The starting design is a 69-residue minibinder that lays its second strand alongside a strand of the target, a bacterial ABC-type transport auxiliary lipoprotein component domain-containing protein.

Target sequence: MKLLLPLVAITLLSACAGNAQVNYYQVSMPLAAATAVSETQGTLPLQLQPVKVANYLNGAGLVMQRSEVELVVASRNLWADALDQQLYRLLAEQIRARLPGIPVATATDPAAIRLHLTIDRFHAQANGNAVISGFYSLDAPKGRITQSFSYQRPLDADGYPALVRALSHSWQQLVSDLIVHIEQQYL

Starting binder: MLEKMGEDEYVYFQFKKDGEEIVISLTKKHFEDEKIRKEVREMMREGELLEIDSPPGVSKEEVLERIES

Structure prediction before any mutation:
């Protein structure tokens, strides 16, 4: 009887510790396929540089703001793969689908228009919004254009699934605006 | 101090506290706010500082000096 009581206690502690679940998320483009195909044509290739994210976004955990300056990195709600890689793939896919008349460089080309995208914020805010902020630049032989951005979107529910939905919608808006600015380089 | 830091740049402090990973994200303007510097100092006492990530031209030593001022 004495031996059974400590064994039960050990078993209960193990059960509690062992039941933690990890959830994995991906950024998505929530609209049905990008249906607005641009008629823009051009001969200058576009080269998409790797997406840069702030160092705190290089970890796997989804991020939530707790105060004006404090961010909490989730330990059990994780990006399924690196955020910078997800964003690069989504952006490249959208550019190819929506700008079929613009060549995309597959190797370094000094004549290419180079697109640089930097993400500084990609998280839940304390006020119940999601934020995506940063800047992008289009670097062409004629000159460089830089545009800062900040997209905020309310979460439609509590929790990380709602955060990912809001971030994905804001990402779509950023991609749409970026495509407009790319088109302008060819006018 | 922090003269090479751009207005749209961030310094990130990564902490471990009570099993949580916590990041404090400061703009240049936040460094001017004594309440925020105090909040960082309190986190340094309560948690374990893992890393300071600063923009080019802004050293960890310069950042720490500003926080302690």
């Amino acid at each position: 009887m004495k031996l059974l009581l400590p064994l039960v206690a050990i078993t209960l502690l193990s059960a509690c510790a062992g039941n933690a679940q990890v959830n994995y998320y991906q950024v998505s483009m929530p609209l049905a396929a990008a249906t607005a195909v641009s008629e823009t044509q051009g001969t200058l290739p576009l080269q998409l540089q790797p997406v840069k994210v702030a160092n705190y976004l290089n970890g796997a955990g989804l991020v939530m703001q707790r105060s004006e300056v404090e961010l909490v990195v989730a330990s059990r709600n994780l990006w399924a793969d690196a955020l910078d890689q997800q964003l690069y793939r989504l952006l490249a896919e959208q550019i190819r689908a929506r700008l079929p008349g613009i060549p995309v460089a597959t190797a370094t080309d000094p004549a290419a228009i180079r697109l640089h995208l930097t993400i500084d914020r990609f998280h839940a805010q304390a006020n119940g919004n999601a934020v995506i902020s940063g800047f992008y630049s289009l670097d062409a032989p004629k000159g460089r254009i830089t545009q800062s951005f900040s997209y905020q979107r309310p979460l439609d529910a509590d929790g990380y699934p709602a955060l990912v939905r809001a971030l994905s919608h804001s990402w779509q808006q950023l991609v749409s605006d970026l495509i407009v600015h790319i088109e302008q380089q060819y006018l | 101090m922090l003269e090479k830091m751009g207005e749209d740049e961030y310094v990130y402090f990564q902490f471990k506290k009570d099993g949580e990973e916590i990041v404090i994200s400061l703009t240049k303007k936040h460094f001017e706010d004594e309440k925020i510097r105090k909040e960082v100092r309190e986190m340094m006492r309560e948690g374990e500082l893992l890393e300071i990530d600063s923009p080019p031209g802004v050293s960890k030593e310069e950042v720490l000096e500003r926080i302690e001022s």

Binder residues E21, V23 and S25 make backbone hydrogen bonds to target V73, L71 and V69. Around that pairing, binder I24, L26, H30 and I36 gather on target V69, while binder Y12 and V23 meet target Y56. All structures and binding effects here are computed estimates that only experiments could confirm. Each mutant is built on and compared with the best design so far, which I'll call the template.

E20Q changes a strand 2 glutamate that forms a salt bridge with target R66. When it comes to this swap, predicted binding stays about where it was, and the template is unchanged. The glutamine gives up the salt bridge and rests against target V72, so either the charge pair is worth little or the new contact makes up for it.

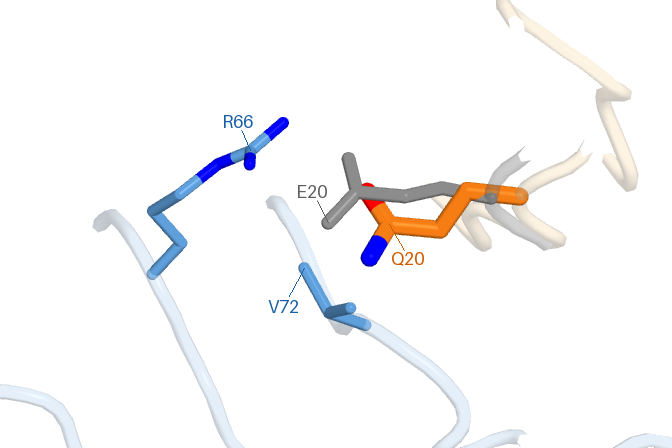
E20Q beside target R66 and V72, with the old side chain in gray, the new one in orange and target residues in blue. Dashes in these pictures mark polar contacts in a single prediction; the text goes by what most predictions agree on, which may be fewer bonds.

E21H alters the next residue, which touches target V73 and pairs with its backbone. As far as binding goes, the swap is predicted to be beneficial, and it joins the template. Histidine keeps both interactions, and binder Q14 now reaches target Y56. A mostly neutral ring may suit the neighboring valine better than a carboxylate does, though the gain could also be indirect.

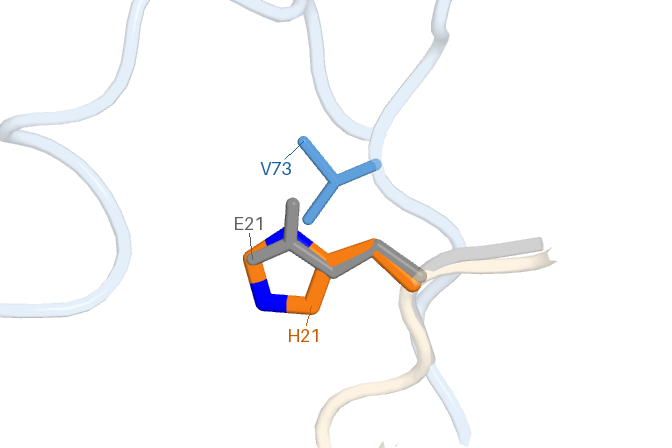
E21H with target V73.

I22H+V23S+I36V changes three hydrophobic residues: I22 lies against target E70, V23 against Y56 and L71, and I36, from helix 2, against V69. The modelled grip loosens drastically, so the template stays. The binder cannot be placed reliably, which leaves no new contacts to read. Putting polar side chains in the middle of the pairing strand is a plausible cause, but no single swap can be blamed.

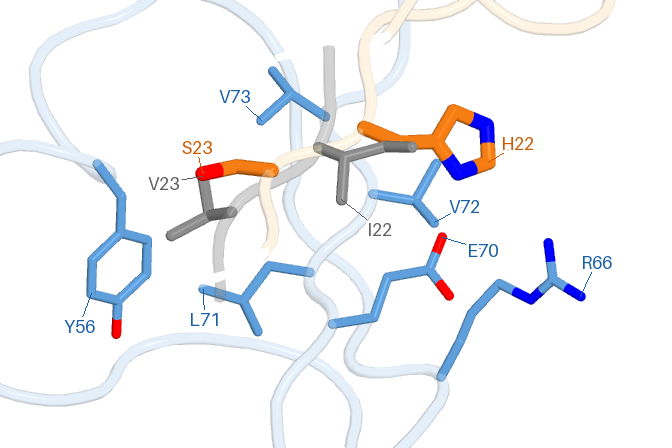
V23S and I22H with target Y56, R66 and the stretch from E70 to V73.

Y12F+V23L+E51D involves all three binder strands. In the template, Y12 touches target A54 and Y56 and hydrogen bonds to the D120 backbone, V23 sits on Y56 and L71, and E51 hydrogen bonds to target N55. Predicted binding gets much worse, and the mutant is dropped. Again no dependable binding arrangement emerges. Each swap looks conservative, but together they remove a hydroxyl, enlarge a central side chain and shorten a polar one, which may be more than the fit can absorb.

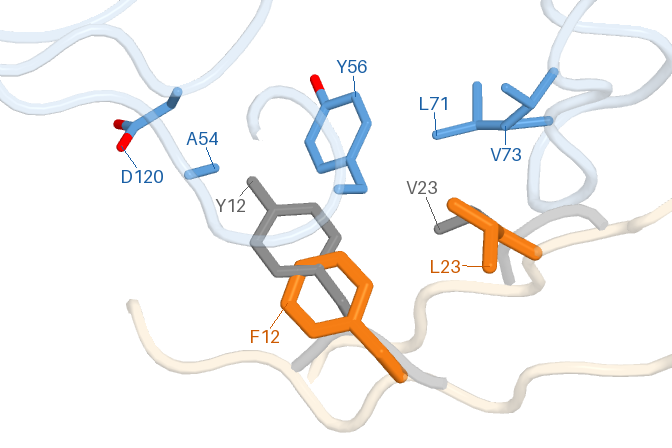
V23L and Y12F with target A54, Y56, L71, V73 and D120.

V23I adds one carbon to that same valine against target Y56 and L71. The swap is computed to be detrimental, so valine stays. Isoleucine keeps those contacts and the backbone bond, and also reaches target V73. Touching more evidently needn't mean fitting better, and my guess is that the extra bulk crowds the paired strands.

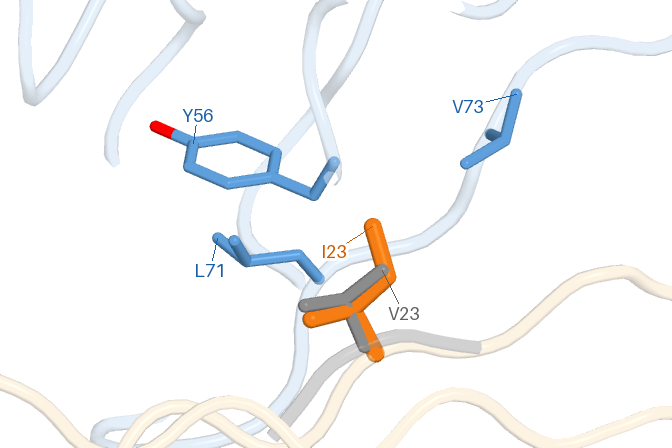
V23I among target Y56, L71 and V73.

E7D+Y10F+I24Y combines two loop swaps with one in strand 2. E7 has no lasting target contact, Y10 leans on target D120, and I24 on V69. The predicted grip tightens, and all three go into the template. D7 still has no regular partner, F10 lies against target D120 and R121, and Y24 covers V69 and E70 while hydrogen bonding to E70. Broader packing by the two rings is a likely explanation, though their shares can't be separated.

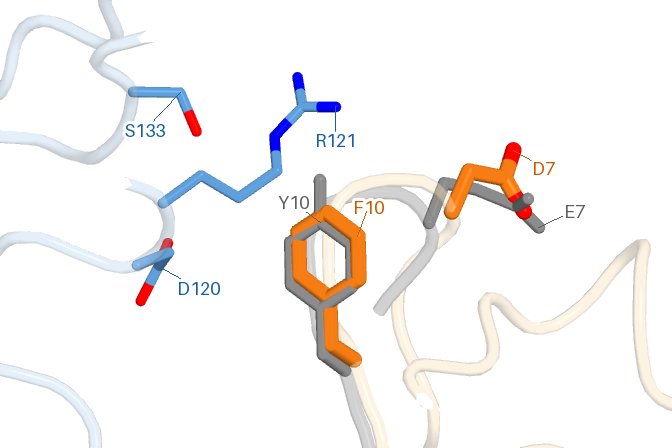
Y10F and E7D with target D120, R121 and S133.

Y24L replaces the new tyrosine that covers target V69 and hydrogen bonds to E70. Computed binding hardly moves, and the template keeps Y24. Leucine touches both residues without the hydrogen bond, which suggests that the hydroxyl is dispensable as long as the packing remains.

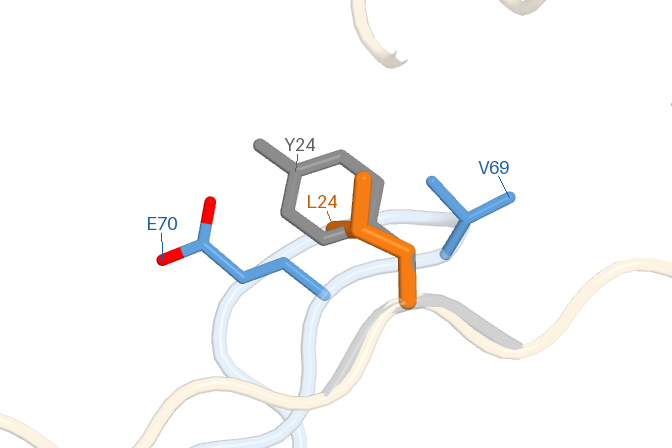
Y24L with target V69 and E70.

Q14I changes the strand 1 glutamine resting on target Y56. For binding, this is predicted to be severely detrimental, and Q14 stays. Isoleucine touches both N55 and Y56 on the target, while the salt bridge from binder E20 to target R66 disappears. E20Q lost that bridge harmlessly, so the contacts don't explain so large a drop. Possibly a stiff, branched side chain fits poorly where glutamine can bend.

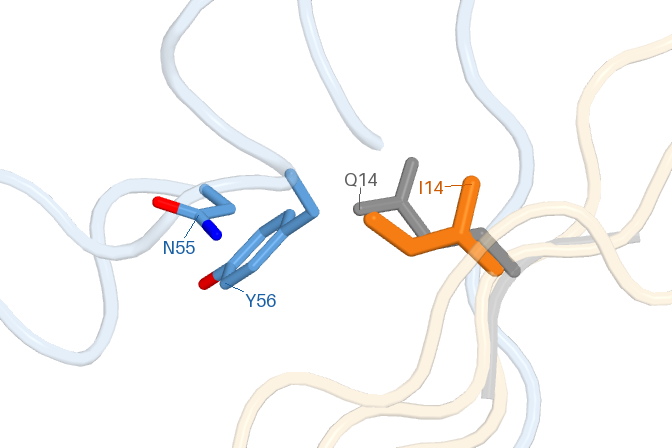
Q14I with target N55 and Y56.

E20Y puts an aromatic ring in place of the glutamate paired with target R66. The modelled grip loosens, and the swap is left out. Tyrosine finds no stable partner on the target. Glutamine also lacked the charge but picked up V72, so the cost may come from losing the bridge with nothing in return.

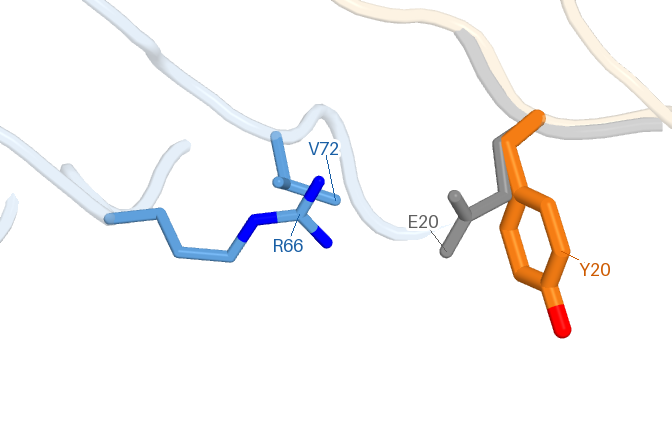
E20Y with target R66 and V72.

H30N changes a helix 1 histidine that hydrogen bonds to target E68 and touches both E68 and V69. Here binding is expected to stay much the same, so H30 remains. Asparagine preserves the hydrogen bond and the V69 contact, which is probably most of what this position supplies.

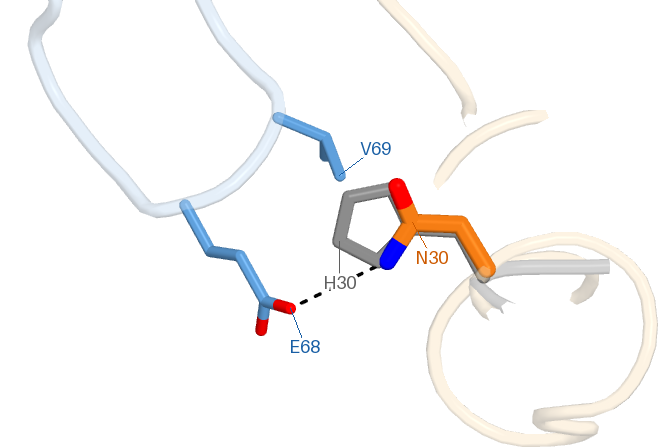
H30N with target E68 and V69.

Y12F, now on its own, edits the tyrosine that sits against target A54 and Y56 and hydrogen bonds to the D120 backbone. The predicted effect on binding is beneficial, and this becomes the template. Phenylalanine keeps A54 and Y56 and trades the hydrogen bond for packing against D120. Elsewhere, binder S25 settles against target L71, E51 against N55, and the hydrogen bond from binder D53 moves to the N55 backbone. Removing the hydroxyl may let the whole sheet seat more closely. That casts suspicion on V23L or E51D in the earlier triple, although the template was different then.

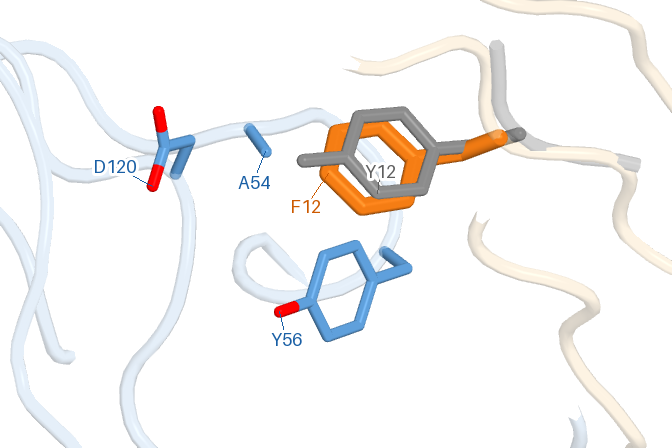
Y12F with target A54, Y56 and D120.

V23A+S25A+E51R trims two strand 2 residues and reverses a charge in strand 3. Beforehand, V23 touches target Y56 and L71, S25 touches L71, and E51 hydrogen bonds to N55. The computed grip loosens sharply, and none of the swaps is kept. Both alanines retain their backbone bonds and A23 still meets Y56 and L71, but A25 loses L71, and R51 touches N55 without a hydrogen bond. Thinner central packing and the lost polar bond could both contribute.

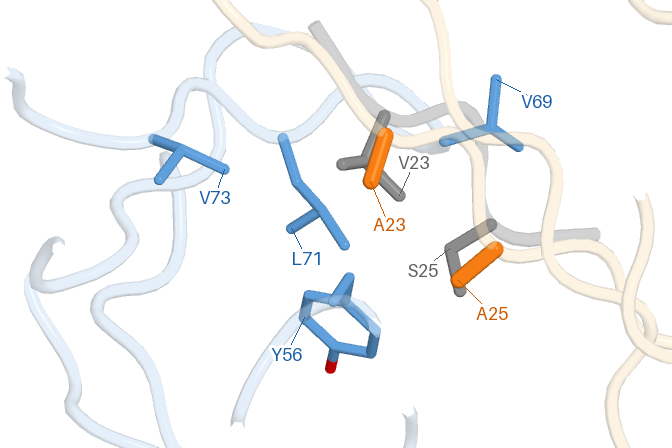
V23A and S25A with target Y56, V69, L71 and V73.

D53E lengthens the strand 3 aspartate that lies against target N55 and hydrogen bonds to its backbone. Predicted binding is essentially unchanged, so D53 stays. Glutamate holds both interactions and adds target A54, while binder S25 slips off L71. The gain and loss may simply cancel.

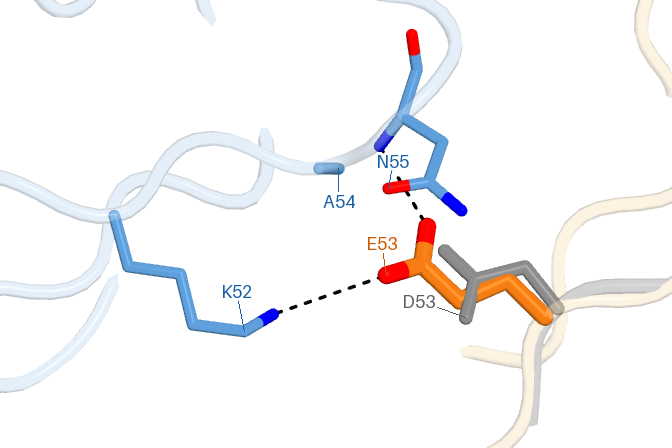
D53E with target K52, A54 and N55.

F10Q makes a polar residue of the loop phenylalanine lying across target D120 and R121. This is modelled as detrimental to binding, and F10 is retained. Glutamine hydrogen bonds to R121 but loses the ring's packing, and binder F12, S25 and E51 also lose some of theirs. The ring probably helps seat the surrounding interface in a way that a flexible polar contact cannot.

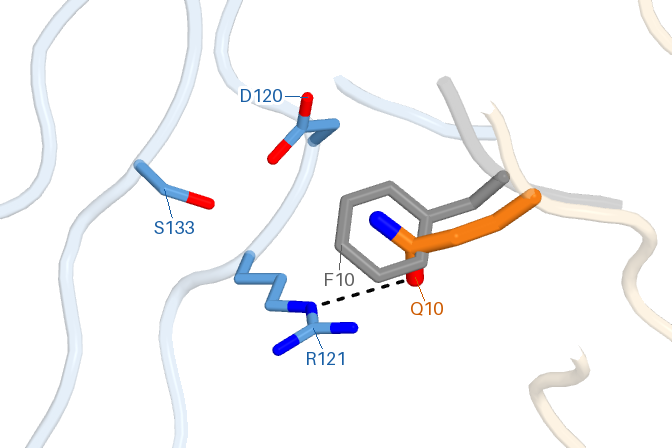
F10Q with target D120, R121 and S133.

I22Y enlarges the strand 2 isoleucine resting on target E70. The predicted grip becomes far looser, and the template stands. Tyrosine only grazes target R66 and E70. Binder E20 loses its salt bridge, H21 its backbone bond to target V73, and Y24 its hydrogen bond to E70. It looks as though the bulky ring lifts that end of the strand away.

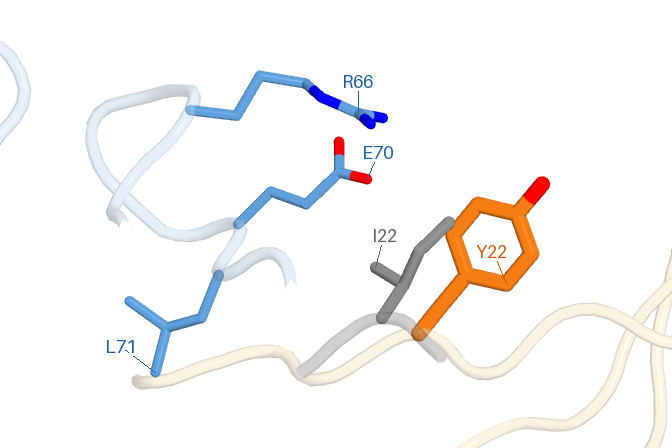
I22Y with target R66, E70 and L71.

The best design overall is therefore E7D+Y10F+Y12F+E21H+I24Y, which has a confidently modelled interface and is predicted to bind far better than the starting binder.

Final binder: MLEKMGDDEFVFFQFKKDGEHIVYSLTKKHFEDEKIRKEVREMMREGELLEIDSPPGVSKEEVLERIES

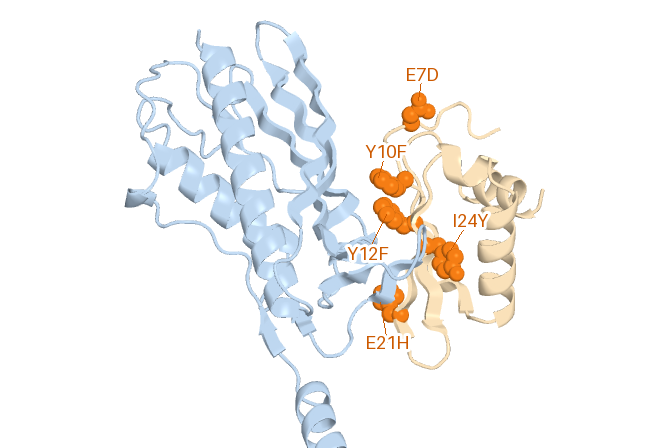
The final complex, with the target in pale blue, the binder in pale orange and side chains that differ from the start as orange spheres.

What the predictions favor for this target is an undisturbed strand pairing, from binder positions 21, 23 and 25 to target V73, L71 and V69, backed by side chains that fit closely. They prefer histidine to glutamate at 21, isoleucine at 22 and valine at 23. Every mutant that altered 22 or 23 fared worse, although only I22Y and V23I were tested alone. Beside the strand, they favor phenylalanine at 12 against target A54, Y56 and D120, an aromatic ring at 10 over D120 and R121, and glutamine at 14 next to Y56.

The edges look more forgiving. Binder position 20 accepts glutamate or glutamine, 24 tyrosine or leucine, 30 histidine or asparagine, and 53 either acid. Avoid tyrosine at 20 or 22 and isoleucine at 14 or 23, and be wary of trading ring packing for a hydrogen bond at 10 or 12, where phenylalanine is predicted to bind better than the hydrogen-bonding alternative.